Scientist: The target is a helix-turn-helix transcriptional regulator from Bacillales: MRKWAEVKTSIESISDDRKKELEYLVGIVTVIREKRKQLGWTQQELAEKAGLKQSAIARLEGAAAIPSSTTMFKVAIALGLKIKLVEQED

The starting binder is an antibody Fv: VH: QVQLQQSGPGLVKPSQTLSLTCGISGDSVSRIFVKWNWLRQSPSRGLEWLGRTYLLVKWTNDYAVSMKSRITINPDTSRNQFSLQLNSVTPEDTAVYYCARDPGTEDEGIYSVEVVWGRGTLVTVSS VL: QSVLTQPPSASGTPGQRVTISCSGSSSDIGDDVVNWYQQVPGKPPKLLIYYNDERASGVSDRFSGSKSGTSASLAISGLQSEDEADYYCEALDSDQNADVFGGGTKLTVL

Here is the predicted structure of the unmutated complex.
């Protein structure tokens, strides 16, 4: 079945684990952007507080790449956020 | 190497729909992080970004605010292409239309930054 | 629908350094991502500078970009005759829905 094979190939191109990773990225980006806006900060102001270039904040908020852990930690600290890992409910 | 092949009619009557297609070789329209853009260029309006489509978690479209009411951009994974439809055209929509591949990367520290452009398609909107 | 302003023309002699400015019509471009393109007549634009100050792949280090809170600049050092072209800035806002190009600068190499 041609359509089923095409759908299966698309599913295999984006595994369930890969989709979860991208959902985590989008979720993190959303929290960072909303917190920056809540504080009334520009990307430039957040970048200065985090010791980064404004372009690094733009990349992060635009989901142009998966950020390094160092970038994510610097931004979270600058925003006054904590990073916590919580167990998922089944 | 990535190449883009544009196709579509060069003459469209006012009030009709402009339709263009951009075929992709050397890459997949479904490549994650890669953004597939339509732009146009005219002497009176210069370069204008019209919109894009891309796959991240799901297919996402961004459209220029000025175009949102008239524009649709669709990927076609089976033909490895993406299309532009611009409704209700007027002579002011006469331009050279370009498709362009804006690369992405999975790693923040590694940026392969080469934007690949199609050759351009002159579309004239005239009676 | 914001406007980006570039000088309509610029010139220099071989070996000189030339800068081309890009500024917003009514607001600070400090939160925008600024890109720069070179366009040789008859060809589509070619990306030179990405994310304010990063060079695109294969672009000579004679080209550099910078952005302040009020404007952006493209600098070309060691000017060569093949640098004669049109140059465009592009600004993308933080929401990536207001992607605007400048009017272009025609660079003449004397």
């Amino acid at each position: 079945m041609r359509k089923w094979a095409e759908v299966k190939t698309s599913i295999e191109s984006i595994s369930d684990d890969r989709k979860k990773e991208l959902e985590y990225l989008v979720g993190i980006v959303t929290v960072i952007r909303e917190k920056r806006k809540q504080l009334g900060w520009t990307q430039q102001e957040l970048a200065e507080k985090a010791g980064l270039k404004q372009s690094a904040i733009a990349r992060l908020e635009g989901a142009a790449a998966i950020p390094s852990s160092t970038t994510m930690f610097k931004v979270a600290i600058a925003l006054g956020l904590k990073i916590k890992l919580v167990e998922q409910e089944d | 190497q990535v190449q883009l092949q544009q196709s579509g009619p060069g003459l469209v009557k006012p009030s009709q729909t402009l339709s263009l297609t951009c075929g992709i070789s050397g890459d997949s329209v479904s490549r994650i992080f890669v953004k597939w853009n339509w732009l146009r260029q005219s002497p009176s309006r210069g370069l204008e970004w019209l919109g894009r489509t891309y796959l991240l978690v799901k297919w996402t479209n961004d459209y220029a605010v000025s175009m949102k009411s008239r524009i649709t951009i669709n990927p076609d994974t089976s033909r490895n292409q993406f299309s532009l439809q611009l409704n209700s055209v007027t002579p002011e929509d006469t331009a050279v239309y370009y498709c362009a591949r804006d690369p992405g990367t999975e790693d923040e520290g590694i940026y392969s930054v080469e934007v690949v452009w199609g050759r351009g398609t002159l579309v004239t909107v005239s009676s | 629908q914001s406007v980006l302003t570039q000088p309509p023309s610029a010139s220099g002699t071989p070996g000189q350094r030339v800068t081309i400015s890009c500024s917003g019509s009514s607001s600070d471009i400090g939160d925008d991502v600024v890109n720069w393109y070179q366009q040789v007549p008859g060809k589509p634009p070619k990306l030179l500078i990405y994310y304010n100050d990063e060079r695109a792949s294969g672009v000579s280090d004679r080209f550099s970009g910078s952005k302040s809170g009020t404007s952006a600049s493209l600098a070309i050092s060691g000017l060569q005759s093949e640098d004669e072209a049109d140059y465009y800035c592009e600004a993308l806002d933080s929401d990536q829905n207001a992607d605007v190009f400048g009017g272009g600068t025609k660079l003449t190499v004397l």

How does it sit?

Colleague: All structures and outcomes here are computed, with no measurements behind them. Numbering is sequential along each chain; binder residues carry VH or VL, and the rest are the target's.

VH covers a largely hydrophobic patch, with VH I32 against L22 and VH F33 against L25, A64 and A65, while VH Y111 hydrogen-bonds to R59. VL meets a more polar surface: VL D31 bonds to the backbone of Q43 and Q44, VL Y51 rests on S55 and R59, and acidic side chains pair with R33, K37, K53 and R59. This is our template until a round improves on it.

Scientist: Would VH T105V + VH Y111W + VL Q96H make it bind any differently?

Colleague: Yes, more weakly, by prediction. VH V105 settles against A64, but VH W111 loses the tyrosine's hold on R59, and VL H96 makes no lasting contact. The pose also shifts, taking VH F33 off A64 and A65. Those losses plausibly outweigh one small hydrophobic gain.

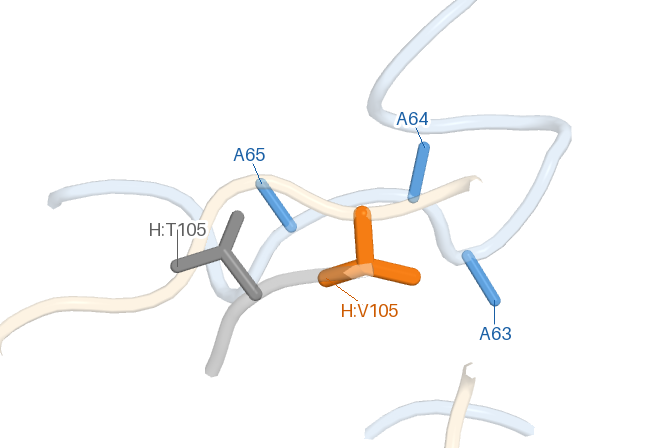
VH T105V near A63, A64 and A65, with the old binder overlaid on the new pose, the old side chain gray, the new orange and target residues blue. The close-ups each come from a single predicted structure, whose polar contacts are dashed; the text goes by what most predictions agree on, which may be fewer bonds.

Scientist: What does VH Y54R + VH S112H do to the strength of the complex?

Colleague: It is predicted to strengthen it, giving a new template. VH Y54 had no stable contact, whereas arginine, a long hydrogen-bond donor, reaches the backbone of G62 and A63. VL D31 also gains a salt bridge to R36. VH 112 stays unengaged, so arginine seems the likelier cause, though the pair is not separated.

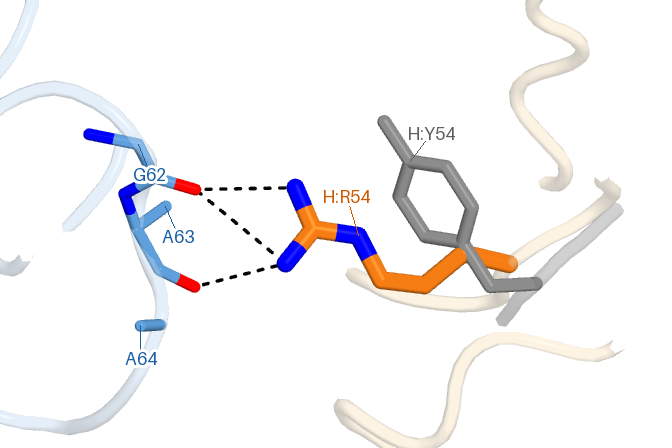
VH Y54R with target G62, A63 and A64.

Scientist: Is VH F33L + VL D31N + VL S94Y a gain, a loss or neutral?

Colleague: A predicted loss. VH F33 spans L22, L25 and A64 through I66 in the template, while leucine only grazes L25 and A63. Uncharged VL N31 gives up the R36 salt bridge and the Q43 backbone bond. New packing by VL Y94 on A58 and G62 apparently cannot compensate.

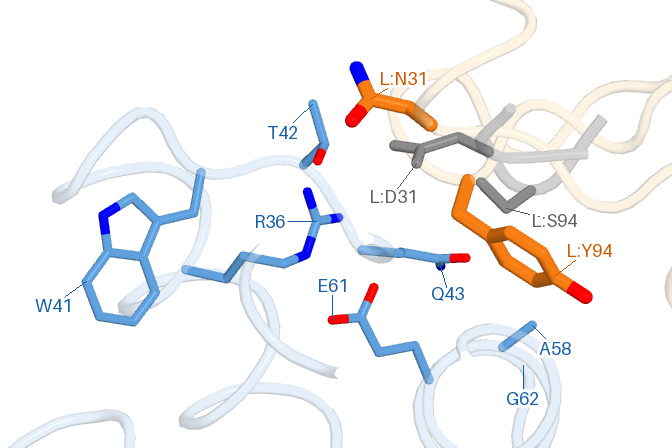
VL D31N + VL S94Y among target R36, T42, Q43, A58 and G62.

Scientist: Does VH L56Y + VL G30L + VL S94L improve binding, or is it a liability?

Colleague: It's a large predicted liability. Previously VH L56 skimmed I14, L22 and A63, VL G30 skimmed Q54, and VL S94 skimmed R33 and Q43. All three grow, so crowding is possible, but the variant cannot be placed reliably enough to tell.

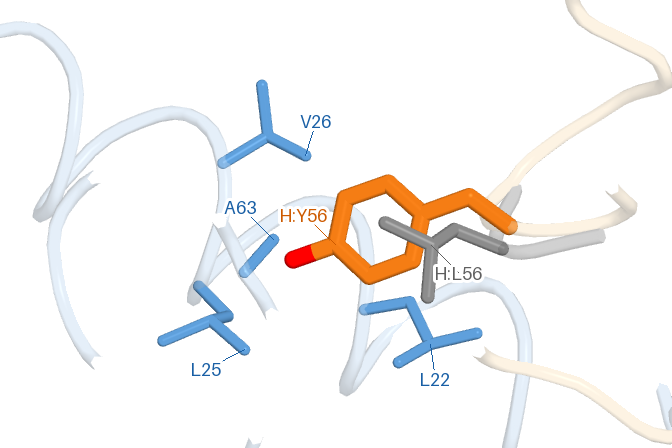
VH L56Y with target L22, L25, V26 and A63.

Scientist: Which way does binding move with VH R54Y + VH G104D + VL D99S?

Colleague: Downward, as modelled. Restoring VH Y54 removes the bonds to G62 and A63, which supports the case for arginine. VH D104 also loses glycine's faint contact with A64, while VL 99 has no persistent partner either way.

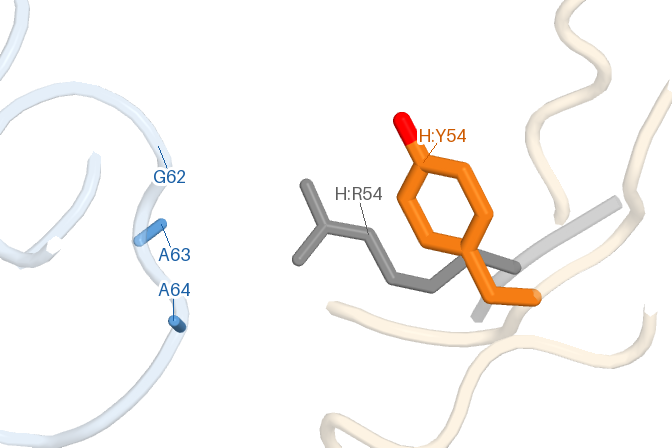
VH R54Y beside target G62, A63 and A64.

Scientist: How does VH S28A + VH G104L + VL Y50R change affinity?

Colleague: It is expected to lower it. VH L104 packs against A64, but the light contacts of VH S28 with E12 and framework residue VL Y50 with R59 disappear. Arginine near R59 might be repelled; the contacts alone explain little.

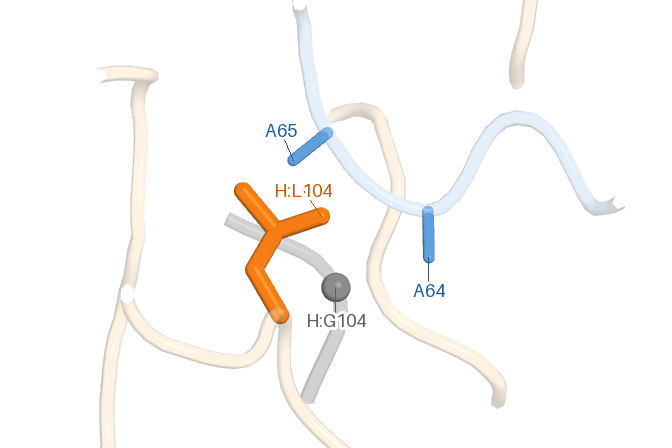
VH G104L with target A64 and A65.

Scientist: Would VH D107V + VL G30T + VL V33F bind differently from the template?

Colleague: Yes, far more weakly in the prediction. The original residues only brush the target: VH D107 at A65 and I66, VL G30 at Q54, and VL V33 at A58. No trustworthy pose emerges. That happens both times VL G30 is replaced, so its small size or backbone freedom may matter, though other edits accompany it.

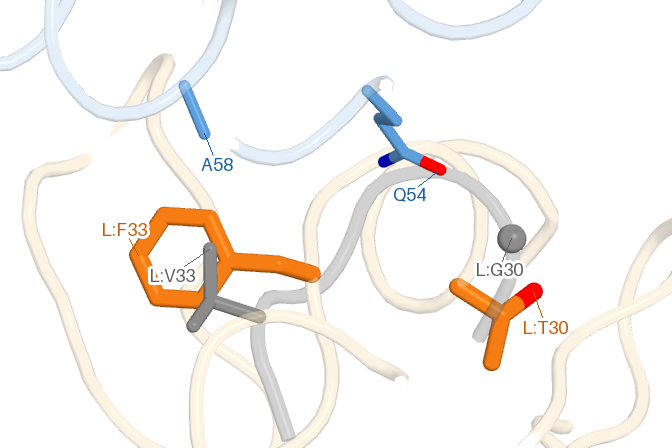
VL V33F + VL G30T near target Q54 and A58.

Scientist: What does VH F33T + VL Y51Q do to the complex?

Colleague: It greatly weakens predicted binding. Two aromatic rings go, one from the patch around L25 and A65, the other from S55, A58 and R59. Smaller polar groups presumably cannot cover those surfaces, but the resulting arrangement is too uncertain to read.

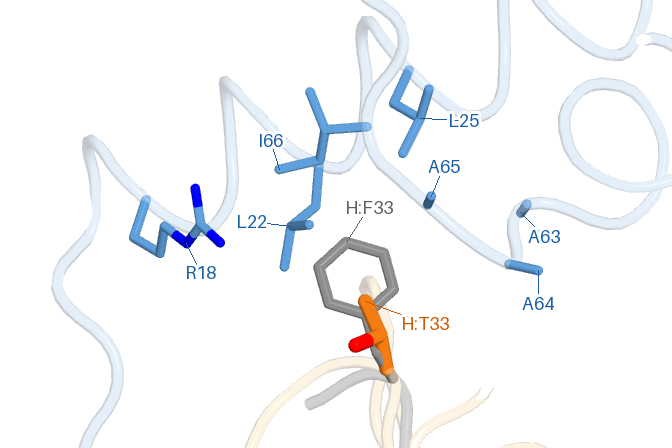
VH F33T with target L22, L25, A64, A65 and I66.

Scientist: How would you label VH I32V + VH G104T + VH Y111H?

Colleague: A computed gain, and all three enter the template. VH V32 keeps L22 but gives up I14 and R18. VH T104 grazes A64 as glycine did. VH Y111 has already lost its R59 contact in the template, and histidine adds none. The contacts don't account for this improvement.

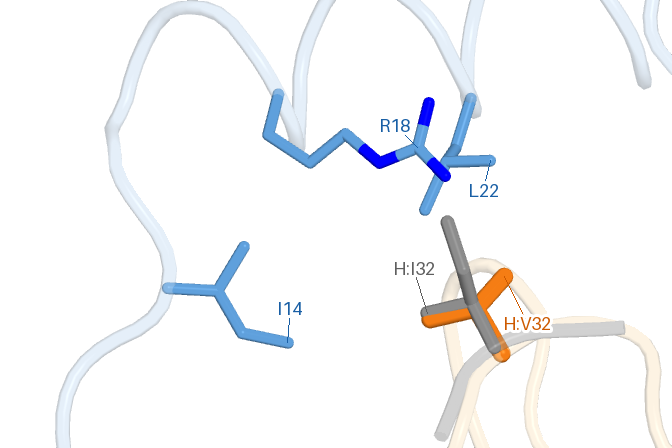
VH I32V with target I14, R18 and L22.

Scientist: Is VH E106I + VL D31R an improvement or a liability?

Colleague: A severe liability, as predicted by the modelling. VH I106 cannot keep glutamate's salt bridge to R18. VL R31 retains packing on T42 but loses the bonds to Q43, Q44 and Q54. Aspartate suits the exposed backbone amides where a helix begins, as at Q43, and arginine probably cannot fill that role.

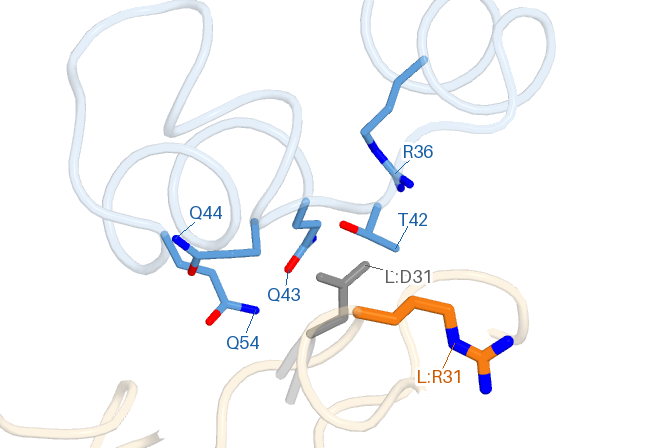
VL D31R among target R36, T42, Q43, Q44 and Q54.

Scientist: In which direction does VH K35R + VH I110E + VL Q96L take binding?

Colleague: Predicted binding goes down. VH R35 gains a bond to the G62 backbone, but VL L96 loses glutamine's bond to the A58 backbone and finds no replacement. VH 110 has no firm target contact before or after, so any cost of its new charge may be indirect.

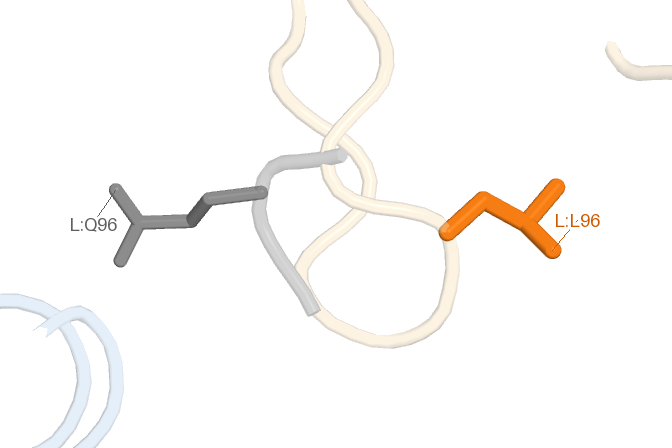
VL Q96L, with the old binder overlaid on the new pose and no target residue near enough to draw.

Scientist: How does VH K35R + VH P103V + VL Q96L affect affinity?

Colleague: It raises expected affinity and becomes the template. This time VL L96 trades the backbone bond for packing on A58 and G62, and VH H111 engages R59. Neither VH R35 nor VH V103 holds the target, and VL D95 leaves K37 and sits near like-charged E61. Two edits are shared with the previous round, so the difference lies in adding VH P103V, keeping VH I110, or both, perhaps through loop shape.

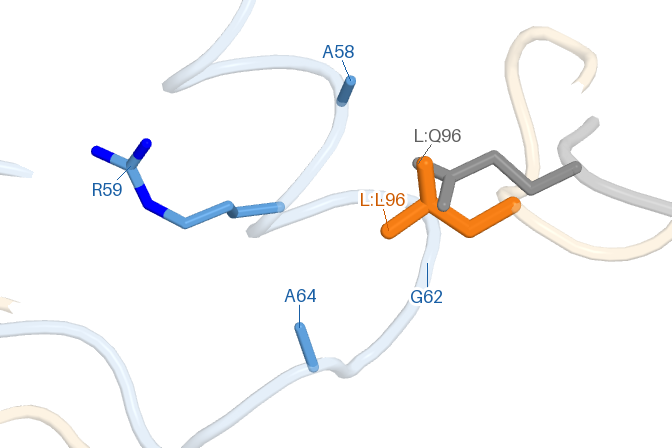
VL Q96L with target A58, R59, G62 and A64.

Scientist: Would VH E106D + VL D31G alter binding?

Colleague: Yes, it is computed to be much weaker. VH 106 stays marginal, near A65 and I66. VL G31, however, loses aspartate's packing and hydrogen bonds around Q43, and VL L96 comes off A58. The missing aspartate is the likelier cause.

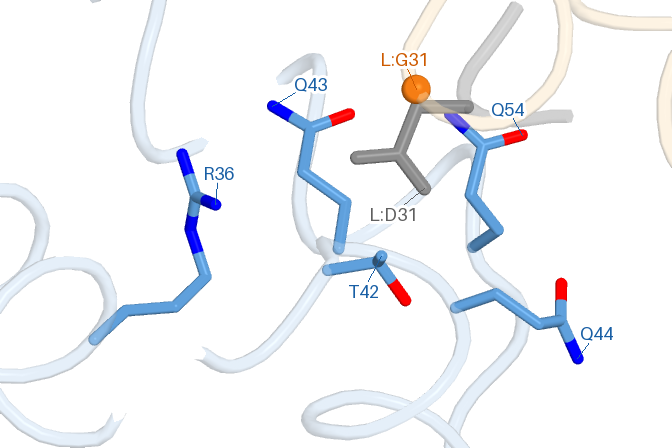
VL D31G near target T42, Q43, Q44 and Q54.

Scientist: What happens to the complex with VH F33S + VL L96K?

Colleague: It weakens sharply in the model. VH S33 offers a bond to the A64 backbone in place of the ring's broad packing, and VL K96 leaves A58 and G62. Both sites seem to prefer nonpolar side chains.

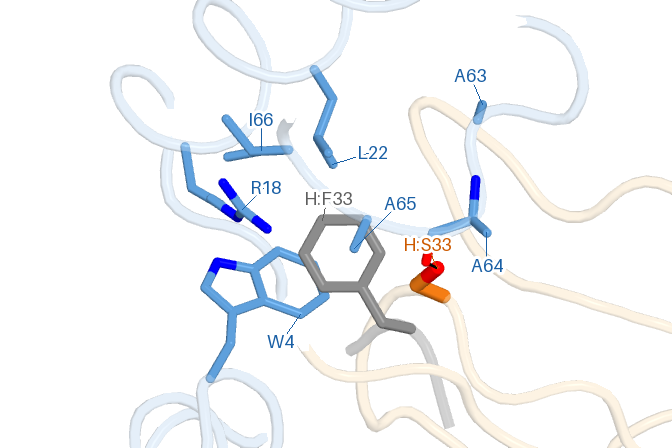
VH F33S with target L22, A64, A65 and I66.

Scientist: Gain, loss or neutral for VH R54Y + VH E106S + VH H111Y?

Colleague: A modelled loss. VH Y54 again forfeits the G62 and A63 bonds, and VH S106 loses glancing contacts with A65 through S68. VH Y111 lies against R59 and A65 without histidine's hydrogen bond, and the salt bridge from VL E54 to R59 goes too. The cost may be shared.

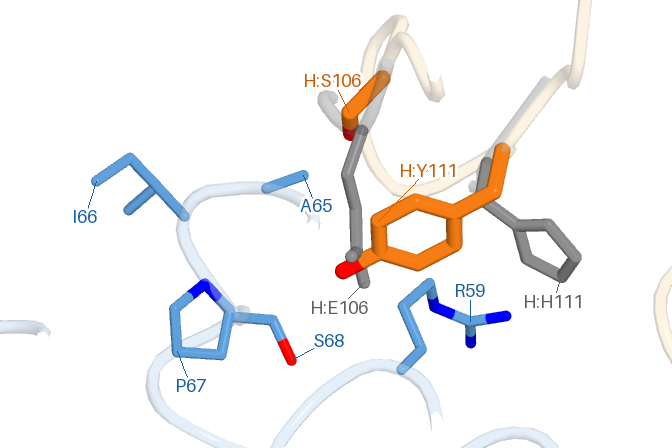
VH H111Y + VH E106S near target R59 and A65 through S68.

Scientist: Does VL Y51P + VL N52P help binding or hurt it?

Colleague: It is predicted to hurt badly. VL P51 keeps S55 but swaps ring packing on R59 for a backbone bond, while VL P52 touches K53 instead of bonding to Q54. Adjacent prolines probably distort the loop, and even VH loses contacts with L22, A64 and R59.

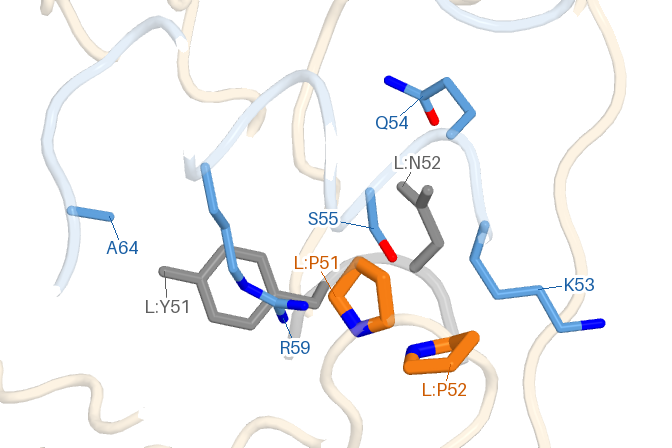
VL Y51P + VL N52P with target K53, Q54, S55 and R59.

Scientist: Which design comes out best overall?

Colleague: The template carrying VH I32V + VH K35R + VH Y54R + VH P103V + VH G104T + VH Y111H + VH S112H + VL Q96L. It is predicted to bind far better than the start, with a confidently modelled interface: VH: QVQLQQSGPGLVKPSQTLSLTCGISGDSVSRVFVRWNWLRQSPSRGLEWLGRTRLLVKWTNDYAVSMKSRITINPDTSRNQFSLQLNSVTPEDTAVYYCARDVTTEDEGIHHVEVVWGRGTLVTVSS VL: QSVLTQPPSASGTPGQRVTISCSGSSSDIGDDVVNWYQQVPGKPPKLLIYYNDERASGVSDRFSGSKSGTSASLAISGLQSEDEADYYCEALDSDLNADVFGGGTKLTVL

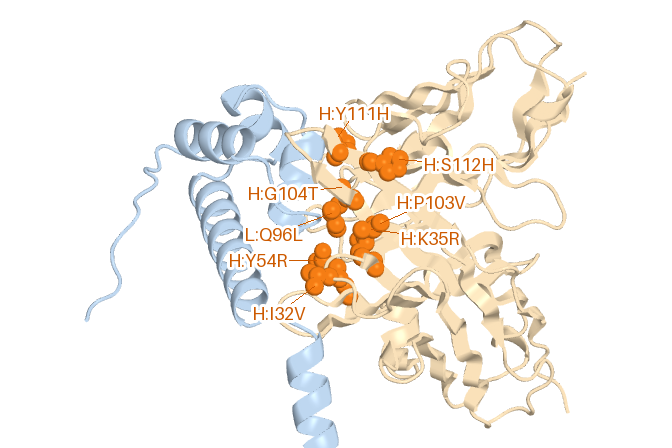
The whole final complex, with the target pale blue, the binder pale orange and side chains changed from the start as orange spheres.

Scientist: So what does this target want from a binder?

Colleague: The predictions favor an aromatic ring at VH 33 across L22, L25 and A64 through I66, with valines at VH 32 and VH 57 against L22. They favor polar groups matched to exposed backbone: arginine at VH 54 for G62 and A63, and aspartate at VL 31 for Q43 and Q44. Around R59, the best design offers the ring of VL Y51, the charge of VL E54 and a hydrogen bond from VH H111, with VL N52 and VL D53 meeting Q54 and K53. Leucine at VL 96 can cover A58 and G62, apparently depending on the VH loop.

They argue against shrinking VH F33, replacing VL D31, enlarging VL G30 or putting prolines at VL 51 and VL 52. Because the edits come in groups, each single-position preference remains an inference.